Designing a minibinder for an FMN reductase

How can a small protein grip a surface that is charged in one place and offers little more than backbone in another? This site on the NADPH-dependent FMN reductase of Brevibacterium mixes acidic and basic side chains with a loop rich in glycine and alanine. Burying charges or backbone costs hydrogen bonds to water, which a binder must repay. All structures and binding changes here are predicted, not measured.

Target sequence: MPRIVLLNGSPSTRSSTEALLIHVADDLRMHGYDTTLMNLRSLPAEALLLARTDQPQLAAALTEVQAADALVVGTPVYQASYSGLLKTFCDMLPVGVLRGVPVLPLLTGGSDGHILALDHGLKPLLSTLGATSIAAGRFINSAHISAGAGVISPGAAAEVSGLTCTGWRRFRSFWFVCAGQRVGLGRGG

Starting binder, 63 residues: SRREFESRRAVRQLRRIGRNFKEDLKKAKGEKSVREAVEQFEQDLRFFLEVTKDNPAVAEVLR

Here is the predicted structure of the unmutated complex.
Amino acid sequence: MPRIVLLNGSPSTRSSTEALLIHVADDLRMHGYDTTLMNLRSLPAEALLLARTDQPQLAAALTEVQAADALVVGTPVYQASYSGLLKTFCDMLPVGVLRGVPVLPLLTGGSDGHILALDHGLKPLLSTLGATSIAAGRFINSAHISAGAGVISPGAAAEVSGLTCTGWRRFRSFWFVCAGQRVGLGRGG
Amino acid sequence: SRREFESRRAVRQLRRIGRNFKEDLKKAKGEKSVREAVEQFEQDLRFFLEVTKDNPAVAEVLR
């Protein structure tokens, strides 16, 4: 069973980013994928800041990413880019760790005008980690997300459902994201 | 089935709202923080009901 790791780069408890990732994880599990959601804010802060990669929780998190068959990366938009927490964690990943790993980038924020954070921030970070199969991704306005409830609006759900189904098909021979669907078929064709 | 999946998701979402409220009450340090916890709980529940108002699986859960 393909294992999908979801990284939450938000430093906030009950963030819109987490709520979005919970929804995506639920959709992936409904399609038969094994999912692990990692809240990077829960890793020991000293280990993250000082690059203590032998610290057990941090070492385990880094190992989970290295063993992932696919990655979903969620981050709030901070300073027109991804979060510092995400960067700090990613700085400790091995060179080329995402080679052959399809990645779905997701951004959250309060303004619709942050589309450049995806193309000029998050995607270059993923590319430097070796990712060559990066989905188009999506920015989801936080107005469509209840951070505390883990609930997103039907419109936001439709946007990410299309990404989880069609995005994986385009990256890796179309078998991965839509569990139970035949190769090359995202919609019963 | 899809209906069963959506019903289970709705129950998990409602339980999460309730857990968050209980956690907020445990951290509350006075009337102001209690009022804020209640307001957050009401907002979360209102949002849930609004975004699920046309979902039959959720109507079934709330029956």
């Amino acid at each position: 069973m393909p294992r999908i790791v979801l990284l939450n780069g938000s430093p906030s408890t009950r963030s819109s980013t987490e709520a979005l990732l919970i929804h995506v994880a639920d959709d992936l599990r409904m399609h038969g994928y094994d999912t692990t959601l990692m809240n990077l804010r829960s890793l020991p802060a000293e280990a993250l800041l000082l690059a203590r990669t032998d610290q057990p929780q941090l070492a385990a998190a880094l190992t989970e990413v290295q063993a992932a068959d696919a990655l979903v990366v969620g981050t709030p938009v901070y300073q027109a880019s991804y979060s510092g927490l995400l960067k700090t964690f990613c700085d400790m990943l091995p060179v080329g760790v995402l080679r052959g790993v399809p990645v779905l980038p997701l951004l959250t924020g309060g303004s619709d005008g942050h589309i450049l954070a995806l193309d000029h921030g998050l995607k270059p970070l993923l590319s430097t980690l070796g990712a060559t199969s990066i989905a188009a991704g999506r920015f989801i306005n936080s107005a469509h997300i209840s951070a505390g409830a883990g609930v997103i609006s039907p419109g936001a759900a439709a946007e990410v459902s299309g990404l989880t189904c069609t995005g994986w098909r385009r990256f890796r021979s179309f078998w991965f994201v839509c569990a139970g669907q035949r190769v090359g078929l995202g919609r019963g064709g | 089935s899809r209906r069963e999946f959506e019903s289970r998701r709705a129950v998990r979402q409602l339980r999460r709202i309730g857990r968050n409220f209980k956690e907020d009450l445990k951290k509350a340090k006075g009337e102001k923080s209690v009022r804020e916890a209640v307001e957050q709980f009401e907002q979360d529940l209102r949002f849930f009901l609004e975004v699920t108002k046309d979902n039959p699986a959720v109507a079934e859960v709330l029956r």

Each mutant is built on, and compared with, the best design so far, called the template. All substitutions are in the binder, whose helix 1 carries the positions discussed up to 24 and helix 2 those from 38 to 51.

1. Problem: What do R9H, D24N and F48L do to the starting design? Solution: The modelled interaction gets weaker. In the template, Arg9 pairs with target Asp27 and hydrogen-bonds to target His23, Asp24 pairs with target Arg14, and Phe48 grazes target Val151. Losing salt bridges may be the cost, but the mutant has no reliable placement, so its contacts are unknown.

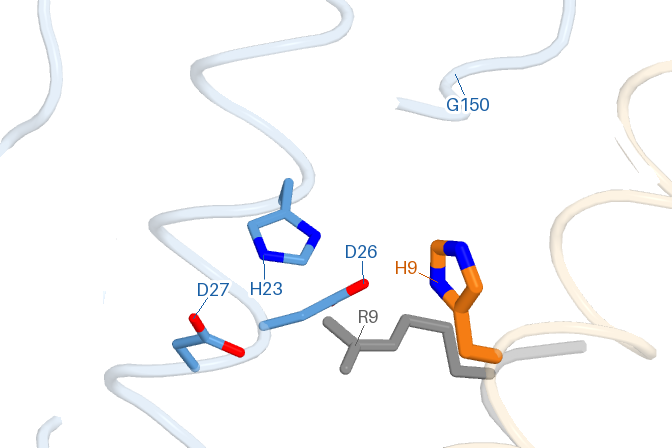
R9H, overlaid on the template's pose near target His23, Asp26 and Asp27, with the old side chain gray, the new one orange and target residues blue. Only one of the repeated predictions is pictured each time, with dashes for its possible hydrogen bonds; the text goes by what most predictions agree on, which may be fewer bonds.

2. Problem: How do F5M, R9L and F47N fare? Solution: They make the modelled interaction much weaker, with no dependable pose. The template's Phe5 rests on target Asp26 and Met30, and its Phe47 covers target His144, Ile145, Ser146 and Val151. Removing both rings and Arg9's charge probably strips away several supports.

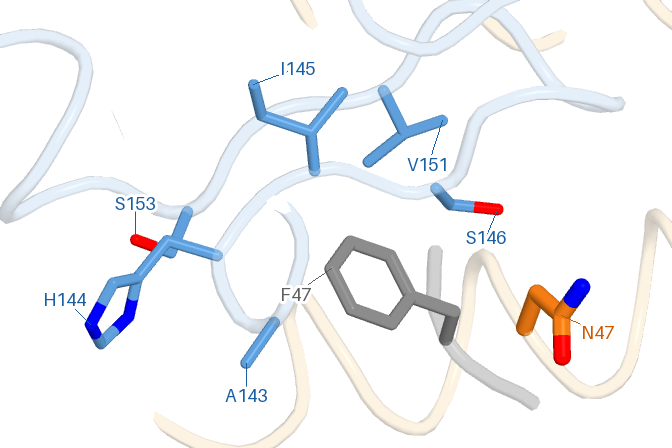
F47N beside target His144, Ile145, Ser146 and Val151.

3. Problem: What if F5M accompanies Q13L and D44N? Solution: A much weaker modelled interaction results, and the binder's position is uncertain. Gln13 originally lies against target Val151, while Asp44 hydrogen-bonds to target Ser146. Leucine seems a natural neighbor for valine and asparagine can still hydrogen-bond, so these contacts single out no cause.

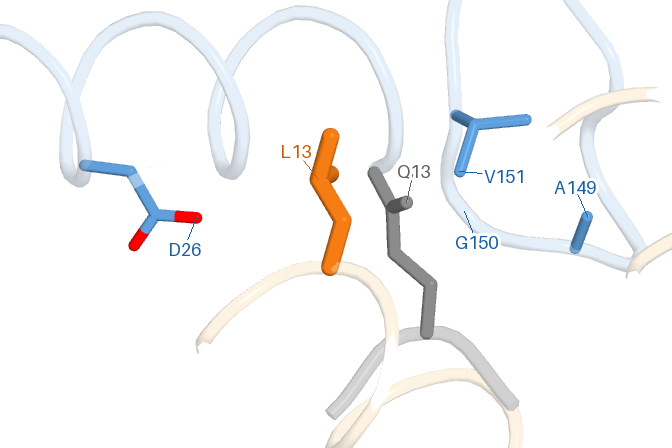
Q13L near target Ala149, Gly150 and Val151.

4. Problem: What follows from F5L, N20S and F48W? Solution: The modelled interaction weakens, leaving no trustworthy pose. The template's Asn20 bridges target Arg14 and the backbone of target Gly148. Serine may be too short for that span, though the lost ring at 5 or added bulk at 48 could also matter.

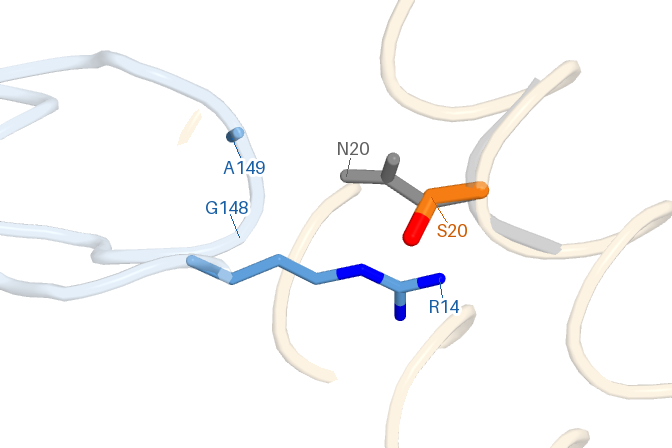
N20S, overlaid on the template's pose, with target Arg14, Gly148 and Ala149.

5. Problem: How does the binder respond to N20K, D44E and F47M? Solution: Its modelled interaction gets far weaker and its placement unreliable. Lysine could put positive charge beside target Arg14, glutamate might overshoot target Ser146, and methionine lacks Phe47's flat face.

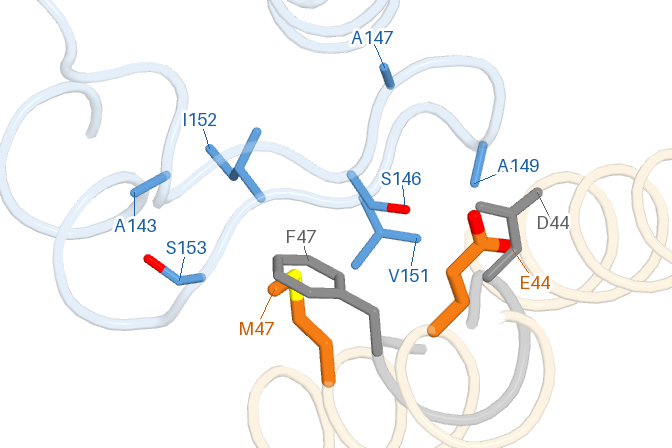
F47M and D44E near target Ser146, Ala147 and Val151.

6. Problem: What is the effect of R9F, R12L and F47E? Solution: The modelled interaction is much weaker, without a credible pose. Both arginines' salt bridges become impossible, including that of Arg12 to target Asp26. Glutamate is also likely costly to bury against target Ile145 and Val151.

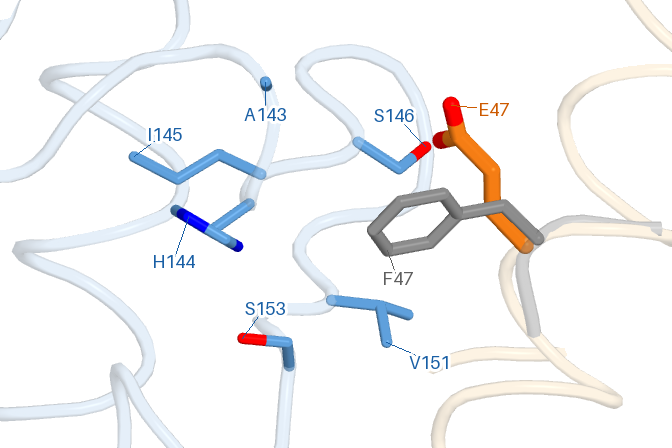
F47E, overlaid on the template's pose, beside target Ile145, Ser146 and Val151.

7. Problem: What happens with Q13N, N20F and V51W? Solution: The modelled interaction gets stronger, and this mutant becomes the template. Phe20 gives up the hydrogen bond to target Gly148 but lies against target Thr13, Arg14 and Gly148, keeping a backbone hydrogen bond to Arg14. Position 51 shifts from target Ser153 and Pro154 to Val151, which Asn13 only brushes. Broad rings plausibly suit these loops, outweighing Arg9's lost pairing with target Asp27, but no substitution is tested alone.

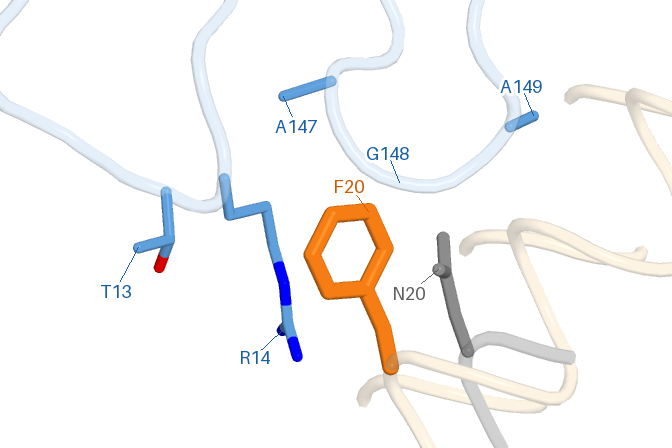
N20F beside target Thr13, Arg14 and Gly148.

8. Problem: How do F5Y, I17V and F20L compare? Solution: They give a weaker modelled interaction. Tyr5 adds a hydrogen bond to the backbone of target Asp26, and Val17 still meets target Ala149. Leu20, however, loses target Thr13 and the backbone bond to target Arg14, while Phe47 leaves target Ile145. Reduced packing may outweigh the gains, including a salt bridge from Asp44 to target Arg14.

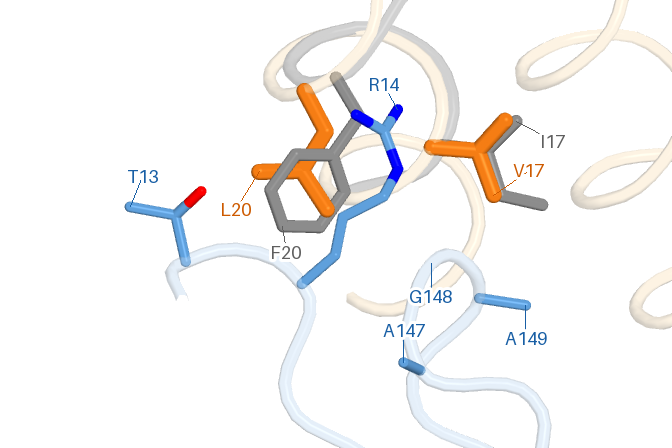
F20L and I17V with target Thr13, Arg14, Gly148 and Ala149.

9. Problem: What do N13D, D24W and F48Y bring? Solution: The modelled interaction becomes far weaker, and no pose is convincing. Tryptophan cannot keep Asp24's salt bridge to target Arg14. Aspartate at 13 and a hydroxyl at 48 may also lack good partners around target Ala149.

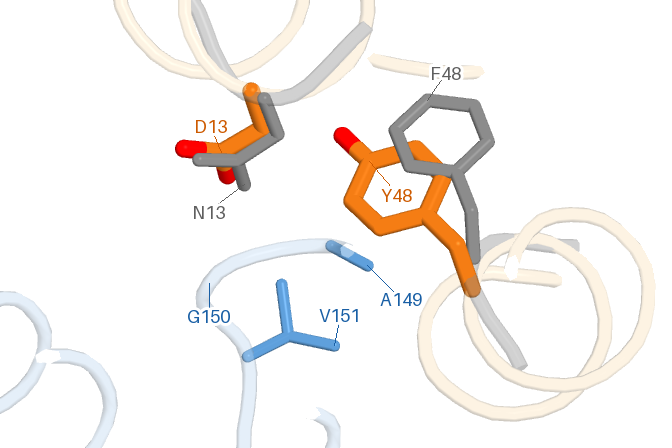
N13D and F48Y, overlaid on the template's pose, near target Ala149, Gly150 and Val151.

10. Problem: What comes of F5K, I17L and F20I? Solution: Much weaker is the verdict on the modelled interaction, with placement unresolved. Lysine could bring charge near target Arg29, leucine reshapes the surface facing target Ala149, and branched isoleucine probably cannot lie against target Arg14 as Phe20 does.

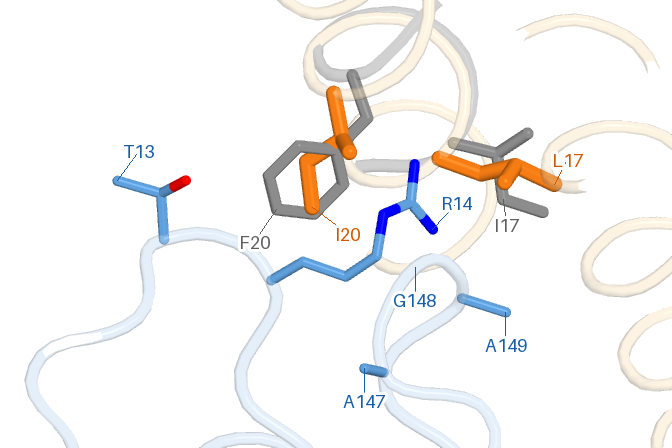
F20I and I17L near target Thr13, Arg14 and Ala149.

11. Problem: Where do D24Y, F47H and W51V lead? Solution: They lead to a far weaker modelled interaction and no reliable pose. The salt bridge to target Arg14 is ruled out, while the side chains facing target Val151 become smaller or more polar. Either loss could be responsible.

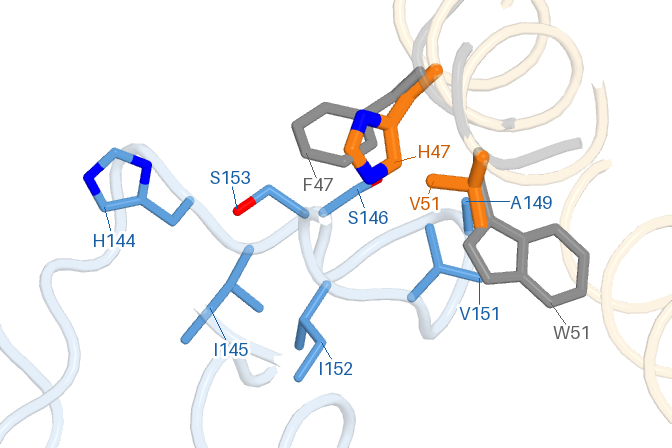
F47H and W51V, overlaid on the template's pose, with target His144, Ile145, Ser146 and Val151.

12. Problem: What do R12E, R15K and Q43E change? Solution: The modelled interaction strengthens, making this the new template. None of the new side chains holds a steady target contact. Position 12 sheds both its salt bridge to target Asp26 and its repulsion with target Arg29, though Arg9 now approaches Arg29. Arg16 gains packing on target Ala149 and Asp44 a hydrogen bond to target Ser146, while Phe20 loses its backbone bond. Any benefit looks indirect.

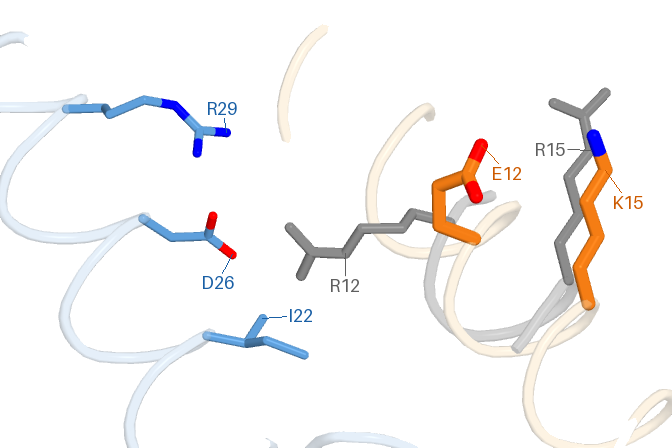
R12E and R15K with target Ile22, Asp26 and Arg29.

13. Problem: How does the template take L14I, Q40K and L45F? Solution: Its modelled interaction gets weaker. Positions 14 and 45 have no steady target contact before or after. Gln40 skims target Arg14, and Lys40 places a like charge there, although Phe20 regains its backbone bond. Repulsion is conceivable, but these contacts cannot settle the cause.

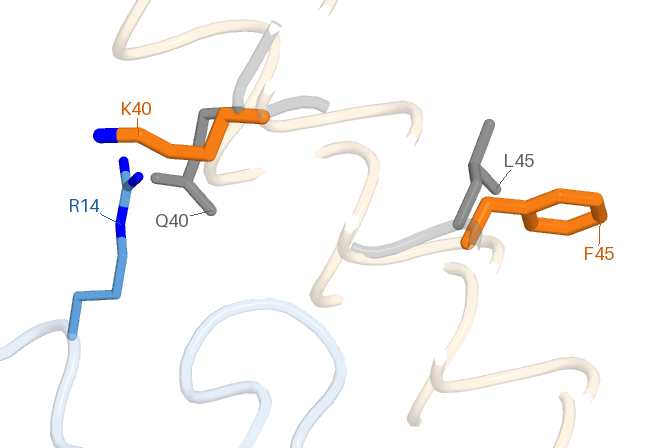
Q40K and L45F with target Arg14.

14. Problem: And L14I and Q40K combined with V38R? Solution: This time the modelled interaction is stronger, and the mutant becomes the template. Lys40 still neighbors target Arg14, so that repulsion alone cannot explain the previous result; the difference lies in adding Arg38, retaining Leu45, or both. Position 38 makes no steady target contact, yet Trp51 spreads onto target His144, Ile145 and Ser146. Phe47 cedes the first two, and Asp44 loses its hydrogen bond. The helices may have settled differently.

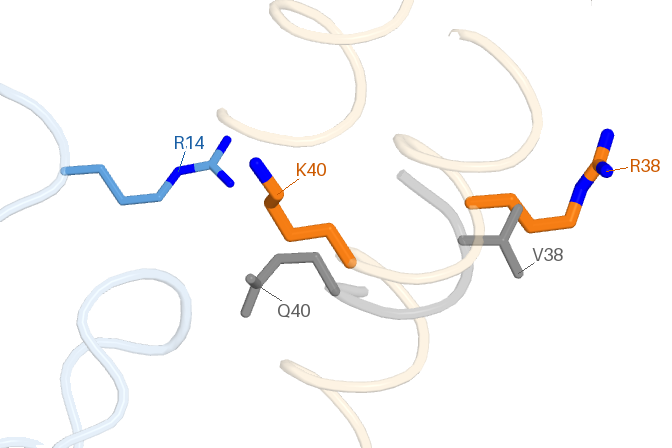
Q40K and V38R with target Arg14.

15. Problem: What results from R2Q, R16L and F47Y? Solution: A weaker modelled interaction emerges. Gln2 keeps contact with target Met30, and Tyr47 with target Ser146. Arg16 pairs with target Glu18, hydrogen-bonds to the backbone of target Ala147 and lies along the adjoining loop, whereas Leu16 merely skims that loop. This is the likeliest cost, despite Asn13's new hydrogen bonds to the target backbone.

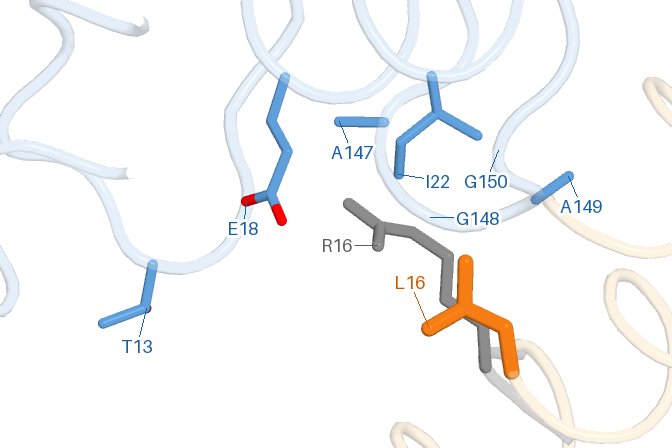
R16L near target Glu18 and the loop from Ala147 to Gly150.

16. Problem: What about I17W, D24Y and D44F? Solution: The modelled interaction turns much weaker, with no dependable placement. Ile17 and Asp44 sit against target Ala149 and Gly148, where large rings may not fit, and Tyr24 cannot form the salt bridge to target Arg14.

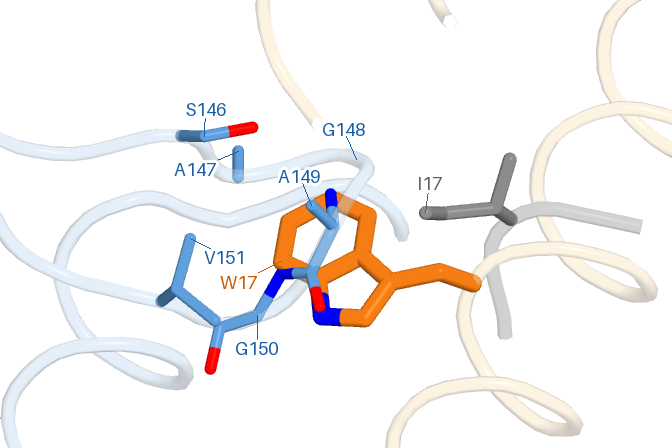
I17W, overlaid on the template's pose, beside target Gly148, Ala149 and Gly150.

17. Problem: How do R9K, F20L and W51H perform? Solution: They leave the modelled interaction far weaker and the pose uncertain. Lysine keeps the charge that Arg9 now offers target Asp26, but leucine and histidine are smaller than the rings they replace. Histidine probably cannot match Trp51's reach from target His144 to Pro154.

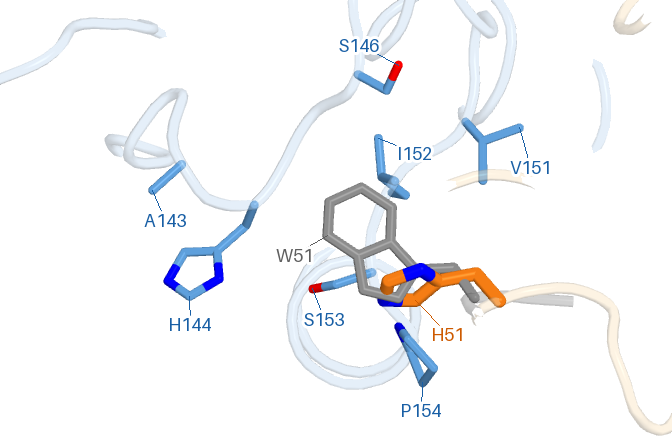
W51H near target His144, Val151, Ile152 and Pro154.

The best design is mutant 14, which carries the substitutions of mutants 7, 12 and 14. Its modelled interaction is much stronger than the starting design's, and its interface is predicted with confidence.

Final sequence: SRREFESRRAVENIKRIGRFFKEDLKKAKGEKSVREAREKFEEDLRFFLEWTKDNPAVAEVLR

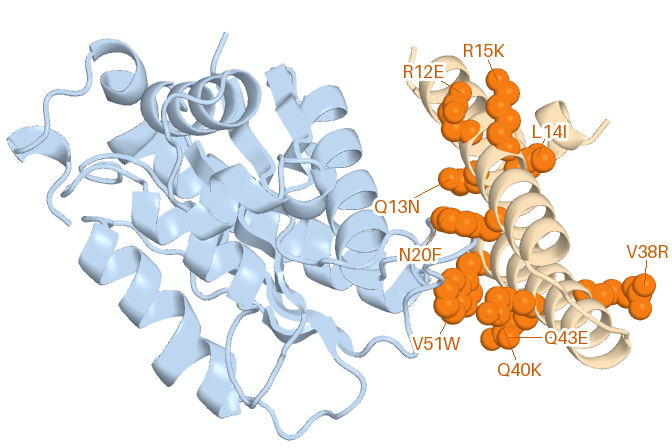
The final complex, with the target pale blue, the binder pale orange and side chains that differ from the start as orange spheres.

What does this target want? Because substitutions come in groups, each preference is an inference. The predictions favor broad aromatic side chains on the binder: Phe20 against target Thr13, Arg14 and Gly148, Trp51 across the loop from target His144 to Pro154 with Phe47 alongside, and Phe5 on target Asp26, Arg29 and Met30. They favor complementary charges, with Arg16 at target Glu18, Asp24 at target Arg14 and Arg9 at target Asp26, while a salt bridge from position 12 appears dispensable. Modest side chains, Asn13, Ile17 and Asp44, suit the stretch from target Gly148 to Val151. The predictions argue against shrinking the rings, neutralizing the charges at 9, 16 and 24, or crowding that stretch with bulky residues.